The target is a maleylpyruvate isomerase N-terminal domain-containing protein from Streptomyces.

Target sequence: AGALREAGPDAPAWSWAGTGTAAFWARRMTHELVVHGADAALAAGRAPTEVAPEVAADAIDEWLWIVRLVQRARPEGPAGELRDPGRSIHLHATDTDPALDAEWVIEQPADGVTWRRGHEKATVALRGPLTSVLLAFNRRLPLDAPGLQVTGEREVLEDWLRKTAFG

Starting minibinder: SSISREMIRLIILLKRAFENNPDMSDYRYDSERRAQALLDFLRRQGYEVSDELVAAIRKAYRDAKENGESKEELFEELVKILFKFYEDQ

Backbone model:
Amino acid sequence: AGALREAGPDAPAWSWAGTGTAAFWARRMTHELVVHGADAALAAGRAPTEVAPEVAADAIDEWLWIVRLVQRARPEGPAGELRDPGRSIHLHATDTDPALDAEWVIEQPADGVTWRRGHEKATVALRGPLTSVLLAFNRRLPLDAPGLQVTGEREVLEDWLRKTAFG
Amino acid sequence: SSISREMIRLIILLKRAFENNPDMSDYRYDSERRAQALLDFLRRQGYEVSDELVAAIRKAYRDAKENGESKEELFEELVKILFKFYEDQ
Repeated sequence: AGALREAGPDAPAWSWAGTGTAAFWARRMTHELVVHGADAALAAGRAPTEVAPEVAADAIDEWLWIVRLVQRARPEGPAGELRDPGRSIHLHATDTDPALDAEWVIEQPADGVTWRRGHEKATVALRGPLTSVLLAFNRRLPLDAPGLQVTGEREVLEDWLRKTAFG
Repeated sequence: SSISREMIRLIILLKRAFENNPDMSDYRYDSERRAQALLDFLRRQGYEVSDELVAAIRKAYRDAKENGESKEELFEELVKILFKFYEDQ
């Protein structure tokens, strides 16, 4: 019967000694590398460098996850006020391979921010090149930066950005 | 009320470690050892780990095991604890 592990067979099969550690840690810093790399470029008076599409999409997902976590961990802070049932935000990258599915629908139900990949009509939409959408959503580009388009109820997006002005 | 850049970085690092390292996240078995793995992670990242923080983290792991909490629920509690000890001063 080979090795029997009935006493604890459902323990996850990973450890801190995990292989691929450098790639794992590099990916963990995606948001930090992209956003703060853009900060350095802007401080030097240079345009932010375009980021690989997969990296930028990962950074948007990671940011949304951070927002939800902060909302739940610090409900008394501004992110705890992210409650706007019935209103939604659409992020739409215009310059990526369709297979990347670089579109997000973000909702603000009373029990916490949720999001999904998808193309849907929303209360407000932010549309443009993926790197620009990422940087605007992280408050590193203004919403009227070249190539960006905001349609619908702009105040819904501005309120979101105000309540997520951390990091 | 602003959250520091260092805290956001820690949360990201911890989240990914938690998702990819059962020695830290599988509290259903040997919850004290799993709490120690998280404490060791914090020390390796250069954070001071007070006795009060040790107690809080160990309690969070024990409670998650005893109450059948999900990995996500445990992680949220850990983040609340980290905010308390590293940001909310």

None of these binders was made or assayed; all structures and effects on binding are predictions.

## Candidate 1: P22R

Binder P22, a loop residue resting against target W14, was changed to arginine. Predicted binding stayed about the same. The arginine found no lasting partner and the pose shifted, with binder E87 replacing D88 in a salt bridge to target R74. The proline's contact appeared dispensable.

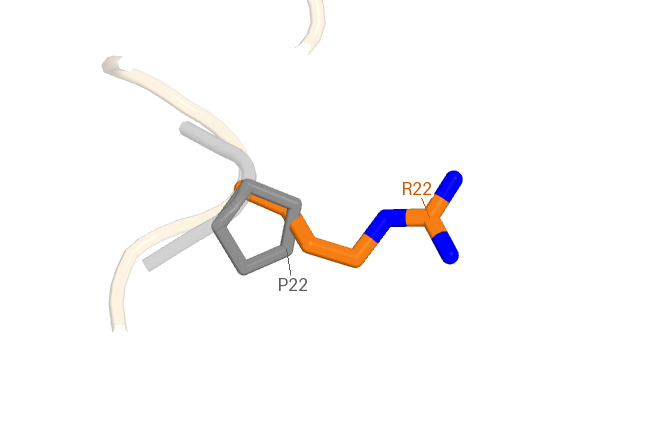
P22R, with the old binder overlaid on the new pose, the old side chain gray and the new one orange; target residues, blue in other close-ups, are too distant to appear. In every panel, a dashed line is a polar contact in that particular model; the text follows the consensus of the predictions, so the two can differ.

## Candidate 2: P22Q

Glutamine took the place of the same proline beside target W14. The candidate ranked level with the starting design. Again the binder moved and the W14 contact disappeared, suggesting that it contributed little or was easily made up elsewhere.

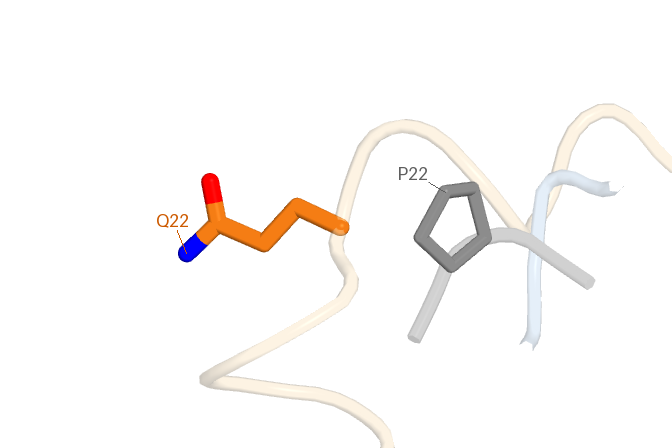
P22Q, with the old binder overlaid on the new pose and no target residue near enough to draw.

## Candidate 3: D26I

Binder D26, in a loop with no consistent target contact, became isoleucine. Computed binding was essentially unchanged. Isoleucine did not engage the target either, so the added hydrophobic surface probably had nothing to bury itself against.

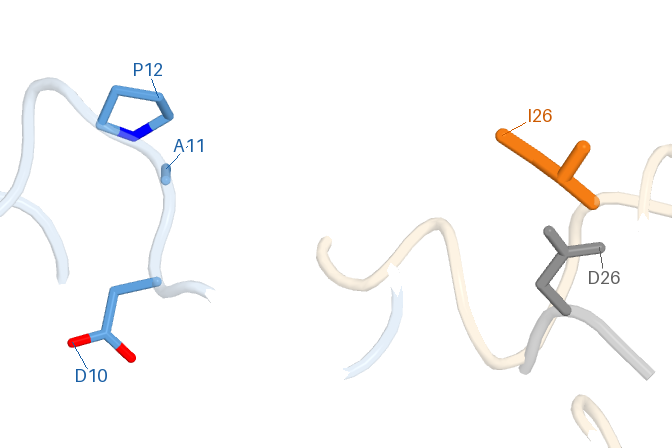
D26I with target D10, A11 and P12.

## Candidate 4: I3Q

In the binder's N-terminal loop, I3 lay against target V70, R74 and F166. Changing it to glutamine left the ranking about where it was. The polar side chain gave up all three contacts, but in the shifted pose binder S4 reached target F166 and binder F83 reached target V70, which may have compensated.

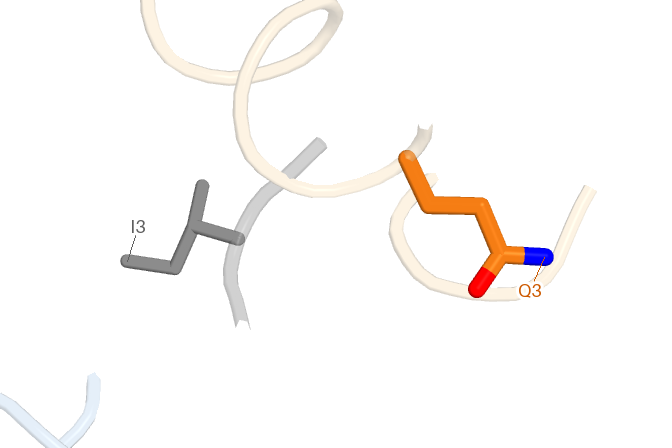
I3Q, with the old binder superposed on the new pose and no target residue in drawing range.

## Candidate 5: E76S

Binder E76, on helix 4, leaned on target R72 and formed a salt bridge with it. With serine there, predicted binding was far weaker. No reliable pose emerged, so the new contacts could not be read. The mutation removed both charge and bulk, and serine may have been too small and polar to keep the helix seated against R72.

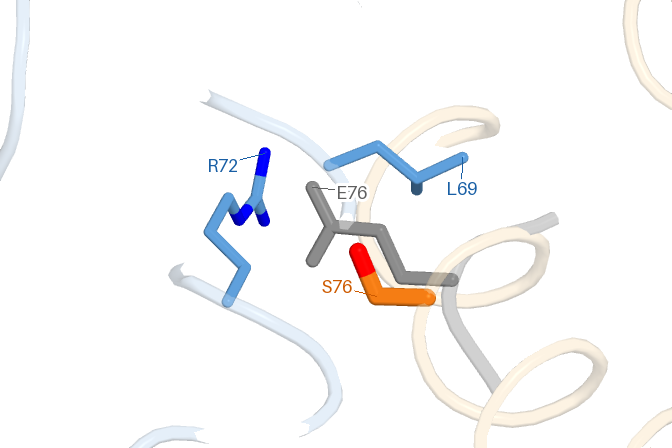
E76S with target L69 and R72.

## Candidate 6: Y29F

This mutation removed the hydroxyl from binder Y29, a loop residue without a regular target partner. Computed binding held steady. The pose adjusted, bringing binder N20 against target W25, but the phenylalanine stayed out of the interface. The hydroxyl seemed to matter little.

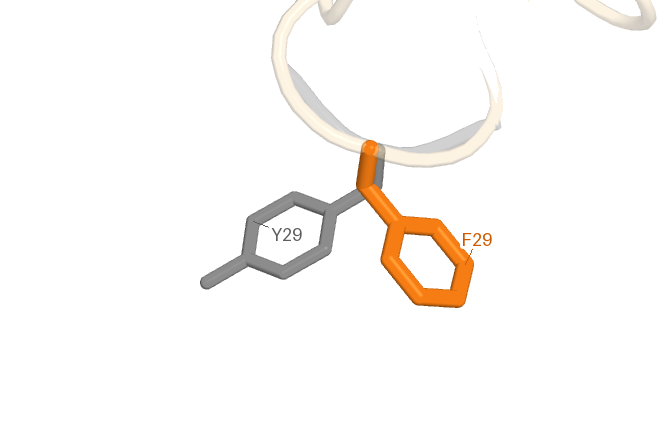
Y29F, with the old binder laid over the new pose and no target residue close enough to show.

## Candidate 7: A17E

Binder A17, on helix 1, only grazed target W16. Its glutamate variant ranked alongside the starting design. The acid made no stable contact, while binder R16 gained target M29 and binder N20 lost target F24, in what may have been an even exchange.

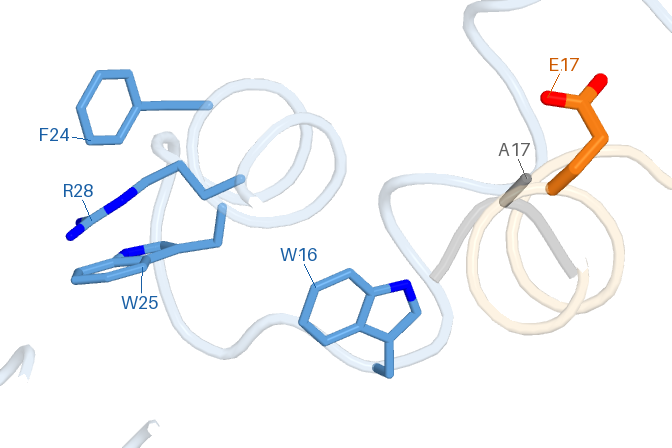
A17E with target W16, F24, W25 and R28.

## Candidate 8: K71N

Asparagine replaced binder K71, a helix 4 residue with no persistent hold on the target. Computed binding went up, making this the best design so far, and K71N was carried forward.

The asparagine had no steady contact either. As the pose shifted, binder R5 came to rest on target G167, while binder K15 approached the like-charged target R28. These mixed changes did not clearly explain the gain, which may have been indirect.

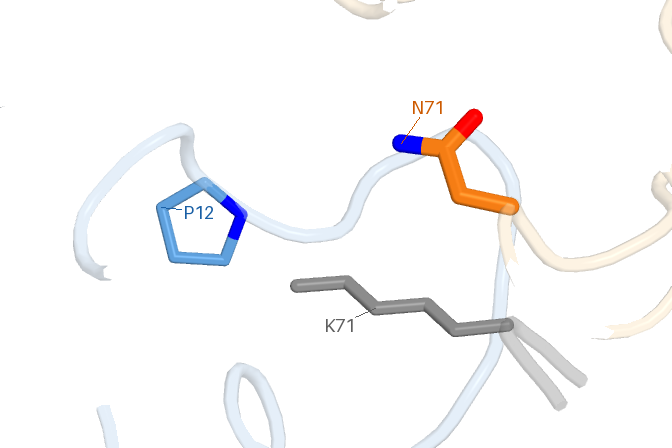
K71N with target P12.

## Candidate 9: Y27W

Binder Y27, a loop residue that made no lasting target contact, was enlarged to tryptophan. Predicted binding was comparable to that of the K71N design. The bigger ring found no partner. A change of pose separated binder K15 from target R28, hinting that their proximity had cost little.

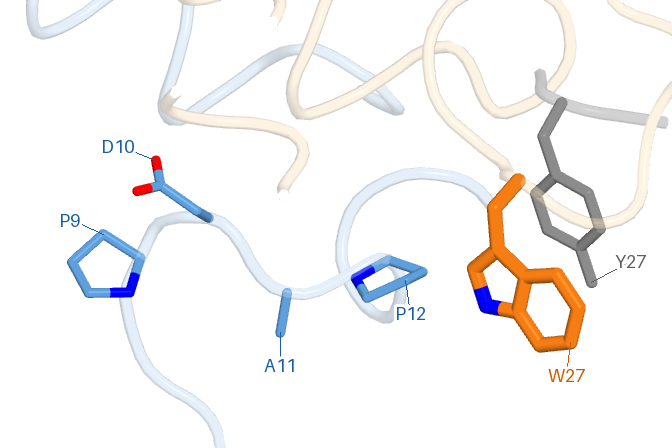
Y27W with target P9, D10, A11 and P12.

## Candidate 10: K80G

On helix 4, binder K80 sat against target A73 and was mutated to glycine. The candidate ranked lower than the best design so far. The A73 contact vanished and the binder moved. Lysine's aliphatic stem had probably supplied useful packing, and glycine may also have loosened the helix.

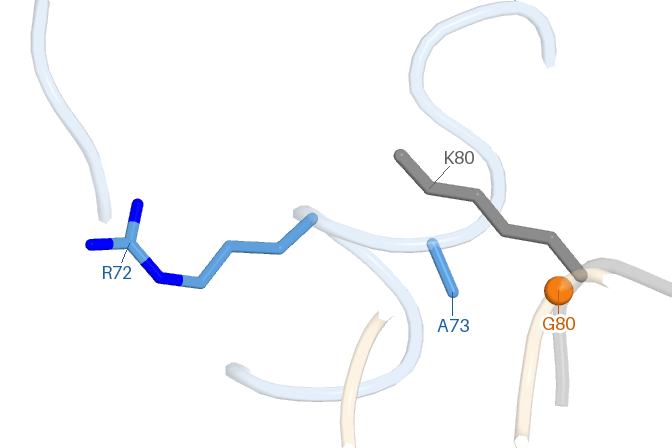
K80G with target R72 and A73.

## Candidate 11: E69L

Binder E69, a loop residue lacking any steady target contact, became leucine. This made no real difference to computed binding. The leucine remained unengaged, presumably because this position offered it no target surface to cover.

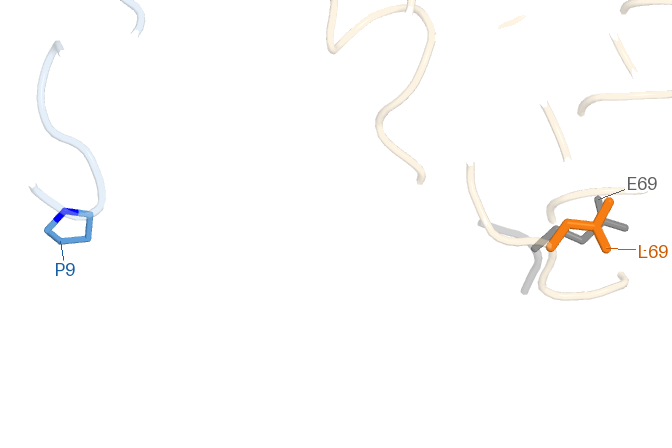
Binder mutation E69L with target P9.

## Candidate 12: E76V

Valine replaced binder E76, the helix 4 glutamate that both touched and paired with target R72. Predicted binding was stronger, and E76V joined K71N in the best design so far.

Valine kept the packing against target R72 and added A73. Binder E72, one turn away, took over the salt bridge to R72, and binder V79 settled against target A73. Set beside the serine result, this suggested that position 76 needed enough carbon to pack, while a neighbour could supply the charge.

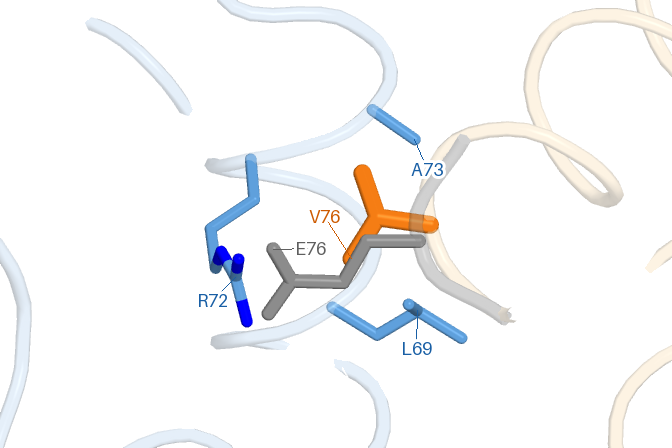
E76V with target L69, R72 and A73.

## Candidate 13: F75L

Binder F75, on helix 4, touched target W65 and L69 and was trimmed to leucine. The candidate ranked higher and became the best design so far, carrying K71N, E76V and F75L.

Leucine kept only the contact with target L69, and the binder repositioned. On its helix 1, K15 gained a salt bridge to target E62 and packing with target L69, and binder E19 met target W25. Binder I3, I8 and I11 lost target V70, I66 and W65, respectively. The smaller side chain may have let helix 1 settle more favorably despite those losses.

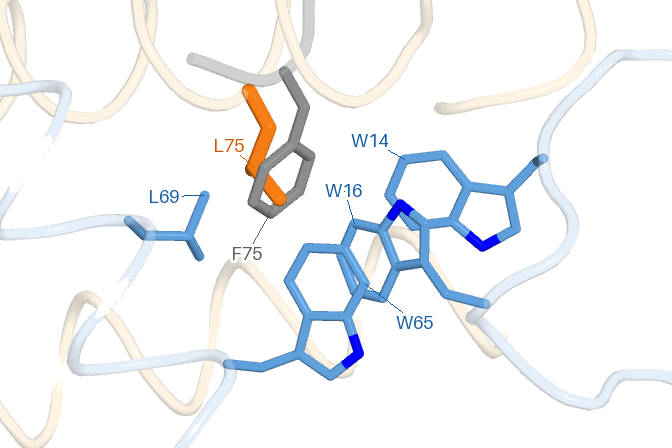
F75L with target W14, W16, W65 and L69.

## Candidate 14: I3Y

Binder I3 now lay against target F166, its loop backbone hydrogen-bonded to that of target G167. With tyrosine in its place, computed binding hardly moved, and isoleucine was kept.

The tyrosine touched target V70, P78, A79 and F166, and the residue hydrogen-bonded to the backbones of A79, A165 and G167. However, binder E19 lost target W25 and binder F83 lost target A73, possibly cancelling the local gains.

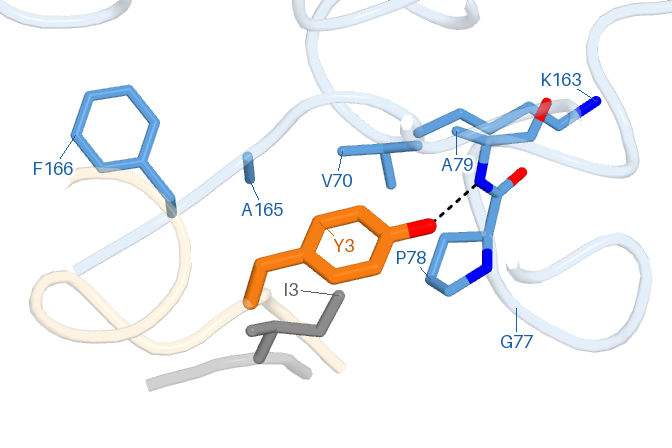
I3Y with target V70, G77, P78, A79, K163, A165 and F166.

## Candidate 15: K15F

Binder K15, on helix 1, paired with target E62, lay along W65, I66 and L69, and sat near the positive charge of R28. Substituting phenylalanine gave similar predicted binding, so lysine stayed.

The ring packed against target W16, E62, W65 and I66. Aromatic packing and relief from charge repulsion may have balanced the lost salt bridge.

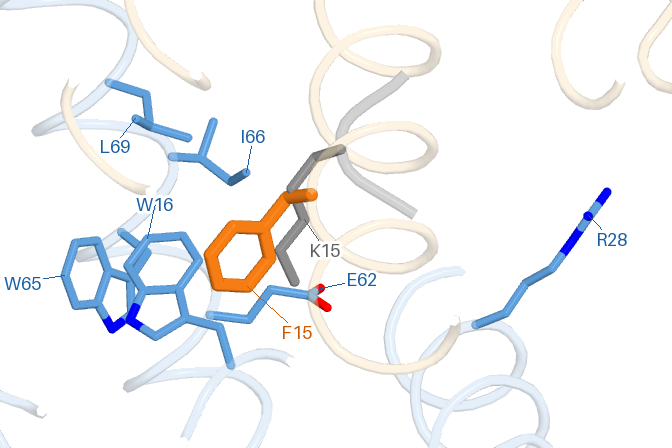
K15F with target W16, R28, E62, W65, I66 and L69.

## The final design and the target's preferences

The best design overall was candidate 13, with K71N, F75L and E76V. It ranked far higher than the starting design, and its interface was predicted with confidence.

Final sequence: SSISREMIRLIILLKRAFENNPDMSDYRYDSERRAQALLDFLRRQGYEVSDELVAAIRKAYRDAKENGESNEELLVELVKILFKFYEDQ

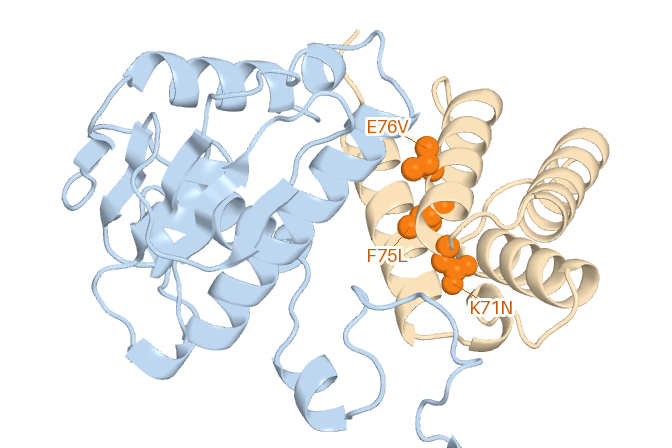
The whole final complex, with the target pale blue, the binder pale orange and the side chains that differ from the start as orange spheres.

The predictions favored a binder whose helix 4 packed along target L69, R72 and A73. Leucine did better than phenylalanine at binder position 75, and valine did better than glutamate at 76, with binder V79, K80 and F83 also gathered around target A73. Acids flanked this patch, binder E72 pairing with target R68 and R72, and binder E87 with target R74. Asparagine was preferred to lysine at binder position 71 and touched target W14 in the final model, although its benefit appeared before that contact did.

Helix 1 supplied most of the remaining interface. Hydrophobic binder I8 and I12 covered target F166 and I66, while basic binder R5 paired with target D39, and binder K15 and R16 with target E62. Of these binder positions only 15 was varied, and it accepted either lysine or phenylalanine. Nearby position 3 tolerated aliphatic, polar and aromatic side chains.

The predictions argued most clearly against stripping helix 4's contact face down to very small residues, as with serine at 76 or glycine at 80. They gave no reward for extra hydrophobicity on loops outside the interface. What they favored was compact aliphatic side chains at 75 and 76, preserved packing at 80, and acidic neighbours within reach of the target's arginines.